# Fitting a minibinder to a Klebsiella winged-helix protein

Our starting design is a 70-residue minibinder that rests two helices against its target, a winged helix-turn-helix domain-containing protein from Klebsiella oxytoca, and pairs its second strand with a target strand.

Target: MDAYNSNKDAEIYGYCIGENIEFRVCPPVLVNICTGRSIRLRPTMARLLGYFLQHARDKLISDSRIVSDVFEQYGLKCSQQRLWQAVRALKEVLSKCGFKREFIMRIRNSGFTLSDERVVTLFLRDPFDNQEG

Starting binder: NIQVVLDILRRSGPAGRRLRDALFDASRRPIRDAIERLDASPGPRASVTFSVELPSGARFQFEAVLLRQQ

In silico complex, binder last:
């Protein structure tokens, strides 16, 4: 129980990754806020990135959990090779958007871990929720 | 009402697209400034209020709440 309902009426708008990268969740767009470069993400890639960001502080994000939660629950079959290709494609899109630091790191035969890169969750809410008129 | 605006943000088609584009443009500097405040502060949270104006003249206010992941 991390926080007491401080964002109960808020919606996740997206995430800031490091200094210049914003991931918006609906529709899924990766944006470099310094250059204006933007890349629309296909649904599976958007789910994969969101999954990594939601679990960014876990010591290990296992292959089996990613396959289950990102692929199989959405009717997609995912081999270990397909998972590697999906993560590689995600890294390439991050790089094309201008994010050059290592972010998603492989843990041999187990899964992935994320670097210490700053991740900030962005919520939007009505500024007048506490001042009902 | 924020829920009505958020519902429009999710819609396909031109009304949703226009609001999403306007929101992105209007939020760039306020969010960047709020991140700088977050970086200068020991706390995990910052916020900023900003306004979004559509080409139609419709105007919406939002609060962006920023939460640093531990």
């Amino acid at each position: 129980m991390d926080a007491y309902n401080s964002n109960k009426d808020a919606e996740i708008y997206g995430y800031c990754i490091g200094e210049n990268i914003e991931f918006r969740v609906c529709p899924p767009v990766l944006v470099n806020i310094c250059t204006g470069r933007s890349i629309r993400l296909r649904p599976t890639m958007a789910r994969l990135l969101g999954y990594f960001l939601q679990h960014a502080r876990d010591k290990l994000i296992s292959d089996s959990r990613i396959v289950s939660d990102v692929f199989e629950q959405y009717g997609l079959k995912c081999s270990q090779q397909r998972l590697w290709q999906a993560v590689r494609a995600l890294k390439e899109v991050l790089s094309k958007c201008g994010f050059k630091r290592e972010f998603i790191m492989r843990i041999r035969n187990s899964g992935f871990t994320l670097s210490d890169e700053r991740v900030v969750t962005l919520f939007l809410r009505d500024p007048f929720d506490n001042q009902e008129g | 009402n924020i829920q009505v605006v958020l519902d429009i943000l999710r819609r396909s088609g031109p009304a949703g697209r226009r609001l999403r584009d306007a929101l992105f443009d209007a939020s760039r500097r306020p969010i960047r400034d709020a991140i700088e405040r977050l970086d200068a502060s020991p706390g995990p949270r910052a916020s900023v209020t900003f306004s979004v104006e559509l080409p139609s003249g419709a105007r919406f206010q939002f609060e962006a709440v920023l939460l640093r992941q531990q």

Binder residues Glu63, Val65, Leu67 and Gln69 form a ladder of backbone hydrogen bonds with target Arg125, Phe123, Thr121 and Val119, respectively. Helix 2 covers target Tyr13, Val31, Val120 and Leu122.

Computation alone decides whether a mutation helps, harms or leaves binding alone, and the structures are computed too. Each variant is made from the parent, the best design so far. Residues belong to the binder unless marked as the target's.

## Leu23→Arg and Arg45→Ser

What follows when helix 2 gains an arginine and strand 1 gives one up?

Prediction: The variant is a poorer predicted binder. Arg23 packs against target Tyr13 as leucine does, and its backbone bonds to target Arg24, but the binder sits differently. Position 45 makes no lasting contact either way.

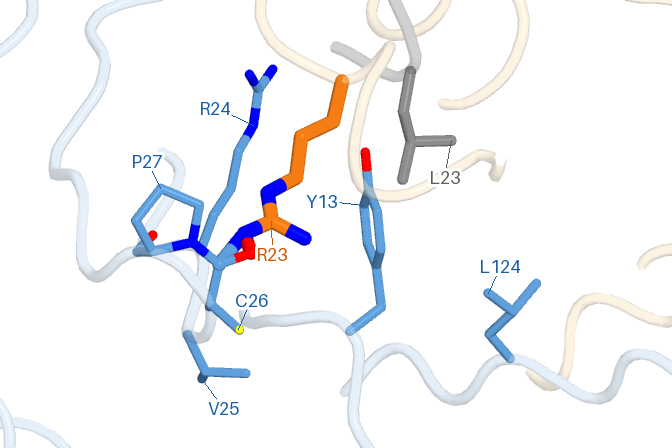
Leu23→Arg, with the old side chain gray, the new one orange, and target residues including Tyr13 and Arg24 blue. Dashes in these pictures mark polar contacts in a single prediction; the text goes by what most predictions agree on, which may be fewer bonds.

## Ser27→Asp and Gln61→Ile

How about an acid on helix 2 and a branched hydrophobe on strand 2?

Prediction: Modelled affinity decreases. Ile61 only grazes target Pro127 and Phe128, where glutamine packs, and Asp27 loses serine's faint contacts. The binder shifts, bringing Arg28 near target Arg24, which may repel it.

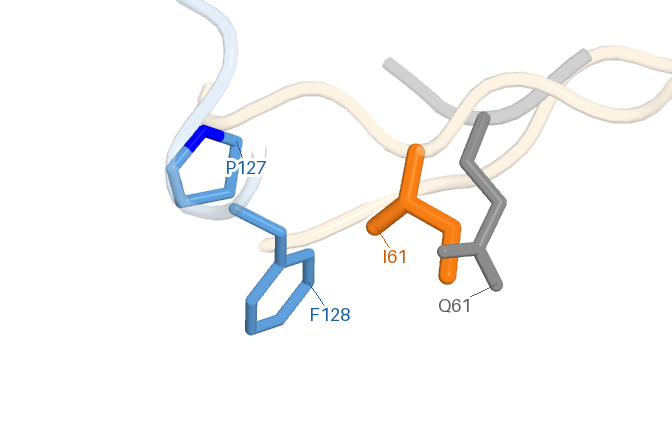
Gln61→Ile beside target Pro127 and Phe128.

## Val65→Ile and Gln69→Glu

What do an extra methyl group and a negative charge do to the ladder?

Prediction: Modelled affinity increases, and this variant becomes the parent. Ile65 keeps valine's contacts and adds packing against target Phe123, plausibly through its longer reach. Glu69 keeps the bonds to target Val119 and Thr121, trading one to target Leu53 for one to target Arg57. Neighboring Gln70 gains bonds to the target backbone at Ser115 and Glu117. Either mutation could be responsible.

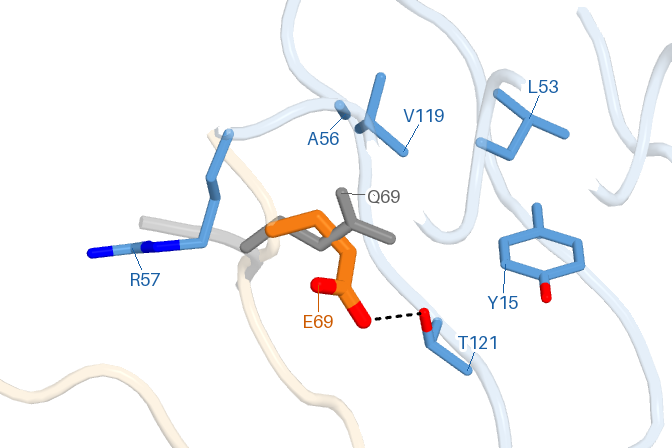
Gln69→Glu among target Arg57, Val119 and Thr121.

## Leu38→Lys and Phe62→Glu

What if two hydrophobic interface residues become charged?

Prediction: By the model, binding is far less likely. In the parent, Leu38 covers target Val120 and Phe62 covers target Leu124. The variant cannot be placed reliably, perhaps because burying charges against these nonpolar residues is costly.

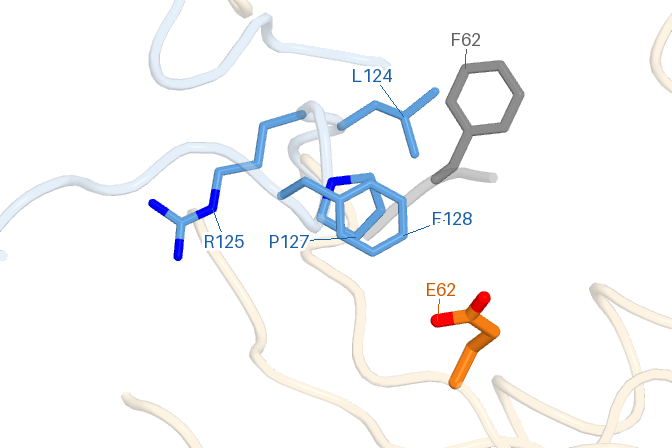
Phe62→Glu, overlaid on the parent's pose, near target Leu124 and Pro127.

## Phe50→Tyr and Gln70→Tyr

How do tyrosines fare in strand 1 and at the chain's end?

Prediction: Computed affinity drops sharply. Tyr70 gives up glutamine's hydrogen bonds to the target backbone and merely brushes target Ala56. Position 50 stays marginal beside target Leu124, so the terminal change seems the likelier cause.

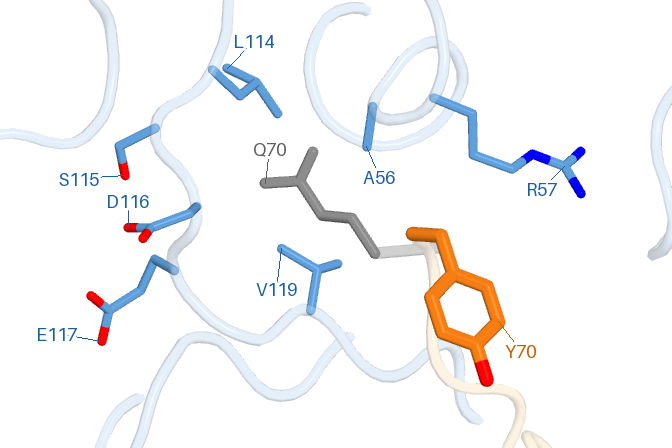
Gln70→Tyr near target Ala56, Ser115 and Glu117.

## Phe24→Asp and Ile65→Met

Suppose a helix ring becomes an acid, and a ladder residue loses its branch?

Prediction: This is a poorer predicted binder. Phe24's packing against target Arg24, Val31 and Ile33 disappears, as does position 65's hold on target Phe123, and the binder adopts another orientation.

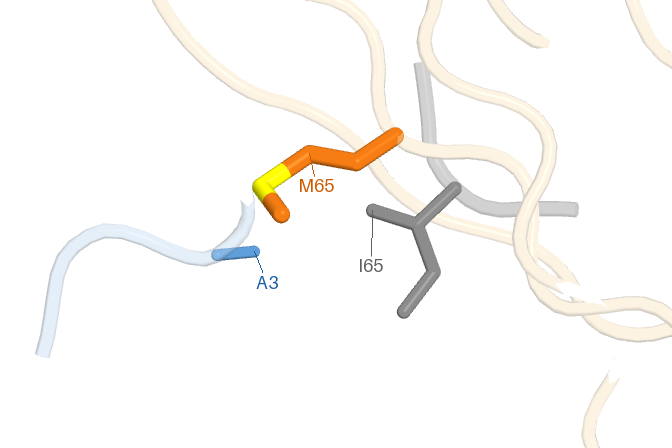
Ile65→Met near target Ala3, with the parent overlaid on the new pose.

## Leu66→Ile and Arg68→His

Does it matter if strand 2 takes a leucine isomer and a histidine?

Prediction: Expected affinity decreases greatly. Leu66 reaches target Val120 and Leu122, whereas Ile66 reaches only the former, and the binder shifts. Position 68 remains peripheral, suggesting that shape at 66 matters.

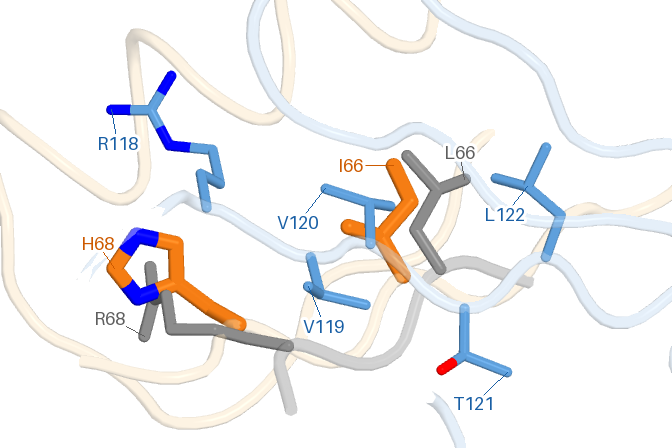
Leu66→Ile and Arg68→His beside target Arg118, Val120 and Leu122.

## Leu66→Ala and Glu69→Asp

What happens when both side chains are shortened?

Prediction: The variant is much less likely to bind, by the model. Alanine hardly reaches target Val120 and Leu122. Asp69 forms a salt bridge with target Arg57 but loses glutamate's bonds to target Val119 and Thr121.

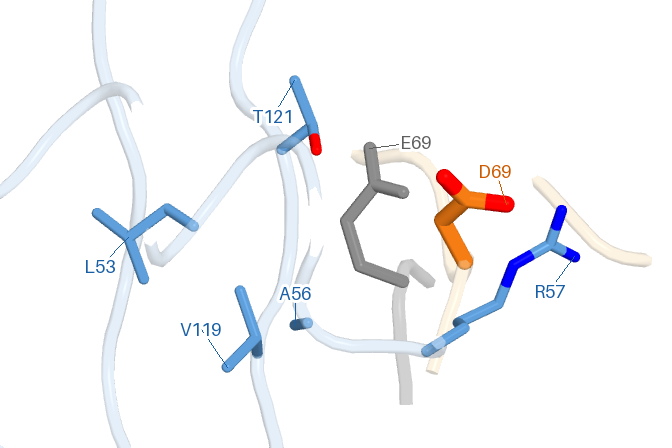
Glu69→Asp with target Arg57, Val119 and Thr121.

## Gln3→Tyr and Arg68→Tyr

And tyrosines at two peripheral positions?

Prediction: Modelled affinity is about unchanged, so the parent stays. Tyr3 finds packing on target Thr121 and Phe123 that glutamine lacks, though in a different binding arrangement. Tyr68 only skims the target.

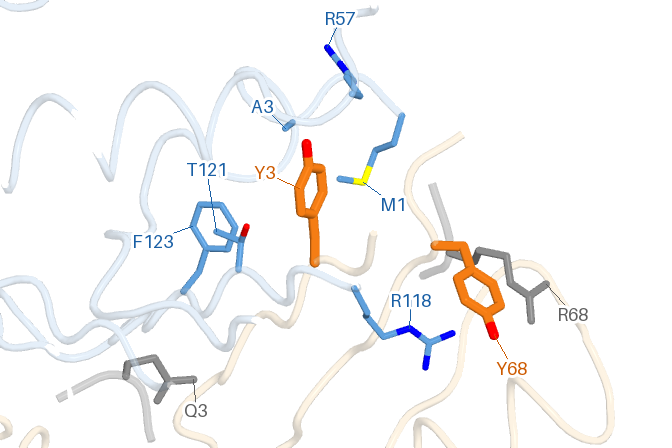
Gln3→Tyr and Arg68→Tyr near target Arg118, Thr121 and Phe123, with the parent overlaid on the new pose.

## Ala64→Asn and Leu67→Trp

How does strand 2 respond to larger residues?

Prediction: It yields a far poorer predicted binder. Asn64 gains a bond to the backbone of target Phe123, while Trp67 keeps its ladder bond but loses leucine's packing against that residue. These modest changes do not explain so large a drop.

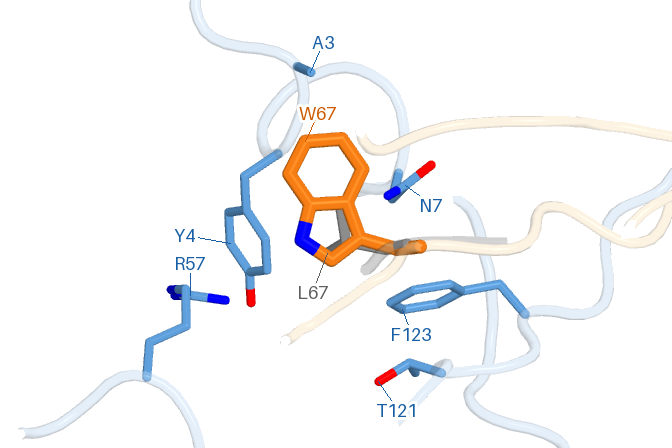
Leu67→Trp beside target Thr121 and Phe123.

## Leu38→Phe, Gln61→Tyr, Ile65→Trp and Leu67→Thr

What comes of three new rings and a threonine?

Prediction: Computed affinity falls steeply. Phe38 still meets target Val120, but the ladder slips by two residues: Tyr61, Trp65 and Thr67 now pair with target Arg125, Thr121 and Val119. Glu69 loses its backbone partner.

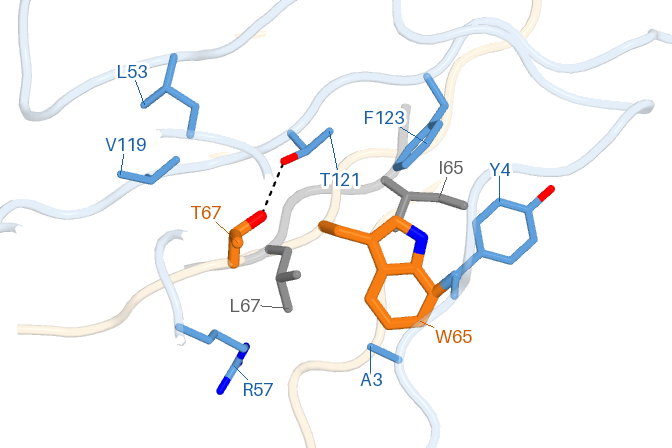
Ile65→Trp and Leu67→Thr along target Val119, Thr121 and Phe123, with the parent overlaid on the new pose.

## Ile2→Val, Phe50→Tyr, Gln61→Asn and Phe62→Met

How do fairly conservative mutations add up?

Prediction: By the model, binding is less likely. Val2, Asn61 and Met62 still contact target Asp126, Pro127 and Leu124, respectively, and Tyr50 stays marginal. The cost may lie elsewhere, as Leu23 leaves target Tyr13 and Phe24 leaves target Val31.

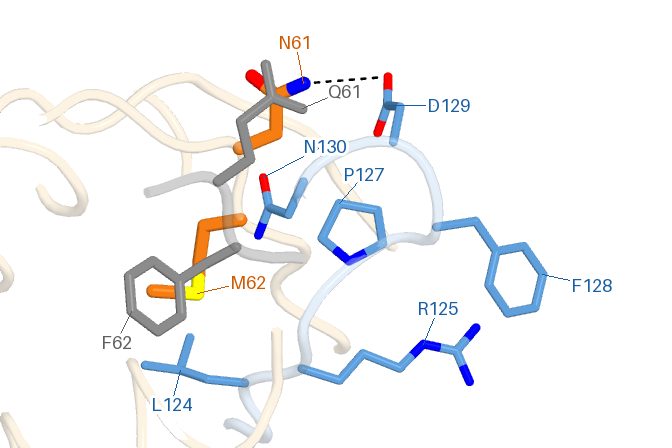
Gln61→Asn and Phe62→Met near target Leu124, Pro127 and Asn130.

## Ile2→Lys, Glu63→Thr, Ala64→Gly and Glu69→Tyr

What if both ladder glutamates change, alongside a new lysine and glycine?

Prediction: Expected affinity is much lower. Thr63 loses the salt bridge to target Arg125 and pairs with target Phe123 instead, while Tyr69 drops off the ladder. Lys2 meets target Leu124, and flexible Gly64 may loosen the strand.

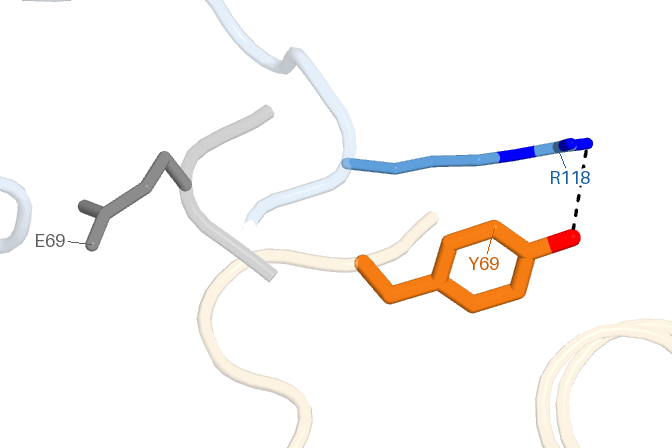
Glu69→Tyr near target Arg118, with the parent overlaid on the new pose.

## Leu6→Val, Phe62→Leu, Ile65→Met and Gln70→Trp

What about exchanging hydrophobes and ending the chain with tryptophan?

Prediction: The result is a poorer predicted binder. Val6 and Met65 preserve the parent's contacts, but Leu62 only brushes target Leu124. Trp70 keeps glutamine's packing while losing its bonds to target Ser115 and Val119.

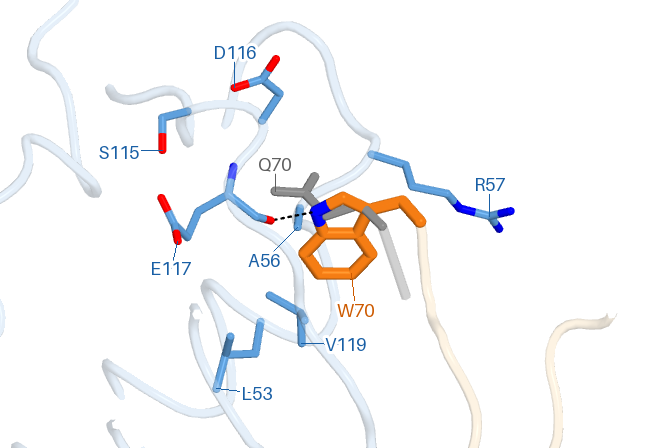
Gln70→Trp among target Ala56, Ser115, Glu117 and Val119.

## Ile2→Lys, Phe62→Arg, Glu63→Tyr and Leu66→Met

How does a more positively charged binder fare?

Prediction: Modelled affinity decreases markedly. Arg62 leaves target Leu124, and Tyr63 loses both the backbone bond and the salt bridge to target Arg125. In the shifted complex, Met66 moves from target Val120 and Leu122 to target Phe123, and Lys2 lies against target Asp9.

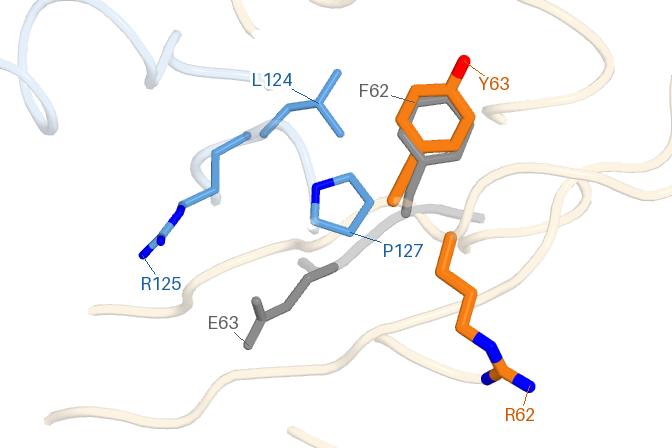
Glu63→Tyr and Phe62→Arg near target Leu124, Arg125 and Pro127, with the parent overlaid on the new pose.

## Gln3→Leu, Leu9→Ile, Phe24→Lys and Leu67→Thr

Suppose both helices and the ladder change together?

Prediction: The model finds binding far less likely. The binder docks differently, with Leu3 on target Thr121 and Phe123, formerly Leu67's partners, and Thr67 disengaged. Lys24 abandons phenylalanine's patch for target Pro27, and Ile9 stays marginal.

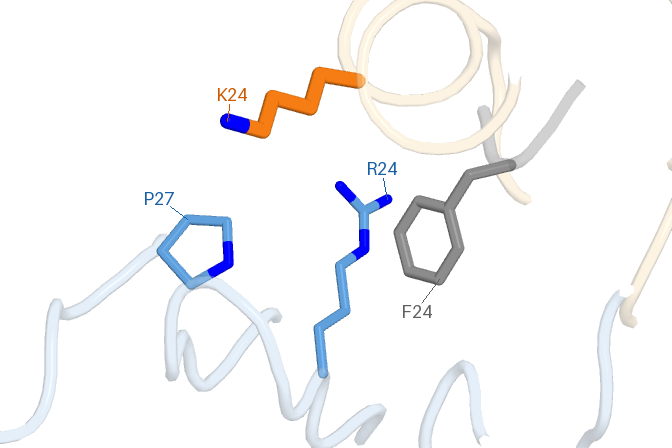
Phe24→Lys near target Arg24 and Pro27, with the parent overlaid on the new pose.

## Arg20→Phe, Ile35→Leu, Phe62→Leu and Leu67→Glu

What if helix 2 grows more hydrophobic and strand 2 more polar?

Prediction: This is a better predicted binder, and it becomes the parent. Where Arg20 packs only against target Pro27, Phe20 also covers target Arg24 and Val29, a surface that plausibly suits a flat ring. Leu35 keeps target Cys16 and adds target Val120. Glu67 retains its ladder bond and trades packing on target Phe123 for a hydrogen bond to target Asn7. Leu62 touches target Leu124 more lightly than phenylalanine does. No single mutation can be credited.

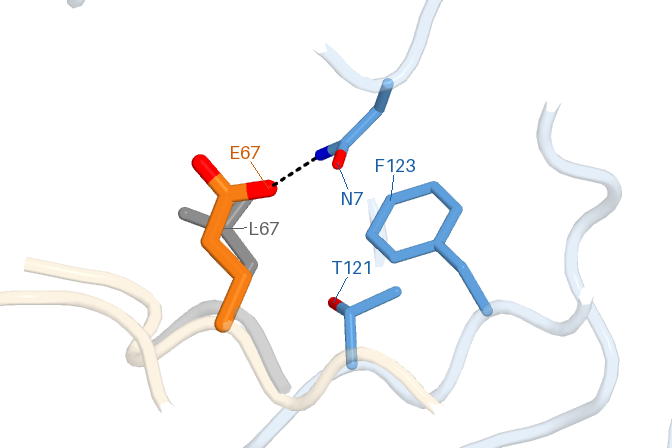
Leu67→Glu with target Asn7, Thr121 and Phe123.

## Leu6→Phe, Leu9→Phe, Phe24→Glu and Ile65→Met

What do rings on helix 1 do alongside a new acid and methionine?

Prediction: Computed affinity decreases greatly. Glu24 swaps packing for a salt bridge with target Arg24. Met65 disengages, while Phe6 bonds to the backbone of target Phe123 and Arg125, and Phe9 moves to target Phe128. Helix 1 appears to intrude on the ladder.

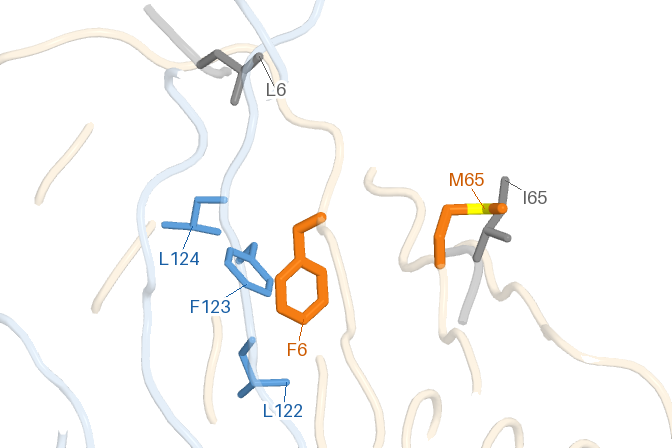
Ile65→Met and Leu6→Phe near target Phe123 and Leu124, with the parent overlaid on the new pose.

## Leu23→Tyr and Leu38→Val

What if one helix 2 leucine grows while another shrinks?

Prediction: The variant is a much poorer predicted binder. Tyr23 keeps target Tyr13 and Leu124 and adds target Arg24, but Val38 seems too short to reach target Val120. Ile2 also loses contacts with target Glu11 and Leu124.

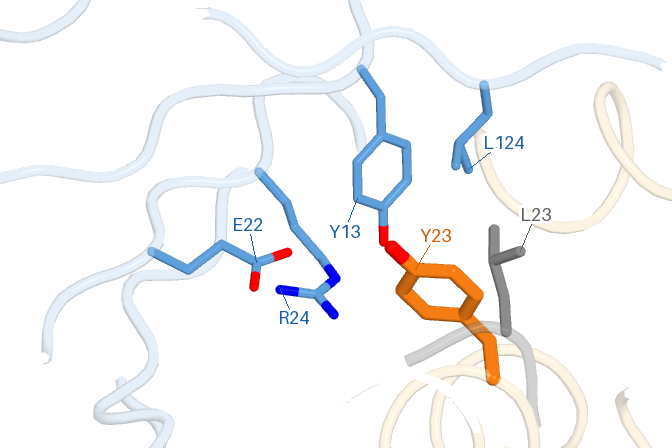
Leu23→Tyr among target Tyr13, Arg24 and Leu124.

## What this target wants

The best design carries Val65→Ile and Gln69→Glu together with Arg20→Phe, Ile35→Leu, Phe62→Leu and Leu67→Glu. It is a far better predicted binder than the start, with a confidently modelled interface.

Final binder: NIQVVLDILRRSGPAGRRLFDALFDASRRPIRDALERLDASPGPRASVTFSVELPSGARFQLEAILEREQ

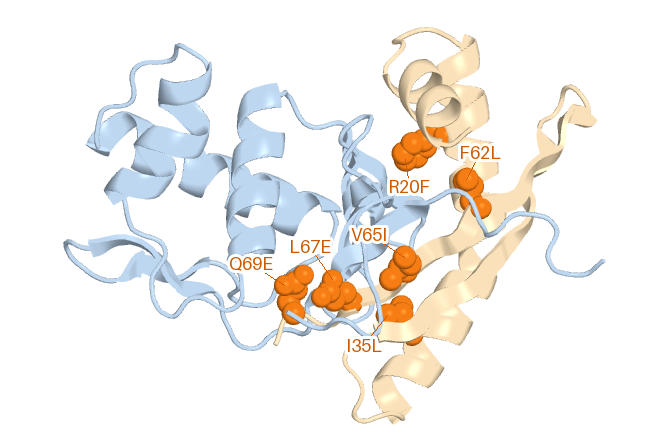
The final complex, with the target pale blue, the binder pale orange, and side chains that differ from the start as orange spheres.

The predictions favor a strand held in register, with binder positions 63, 65, 67 and 69 paired to target Arg125, Phe123, Thr121 and Val119. The preferred side chains are a salt-bridging glutamate at 63, isoleucine at 65, and hydrogen-bonding glutamates at 67 and 69. Between them, leucine at 66 spans target Val120 and Leu122.

They also favor a hydrophobic face on helix 2: phenylalanines at 20 and 24 around target Arg24, leucine at 23 on target Tyr13, and leucines at 35 and 38 on target Val120.

Because mutations arrive in groups, the cautions are inferences. The predictions disfavor charges at 23, 24, 38 and 62, shorter side chains at 38 and 69, replacements for Leu66, methionine at 65, and bulky rings at 65, 67, 69 or 70. A new contact seldom appears to compensate for disturbing the ladder or the hydrophobic face.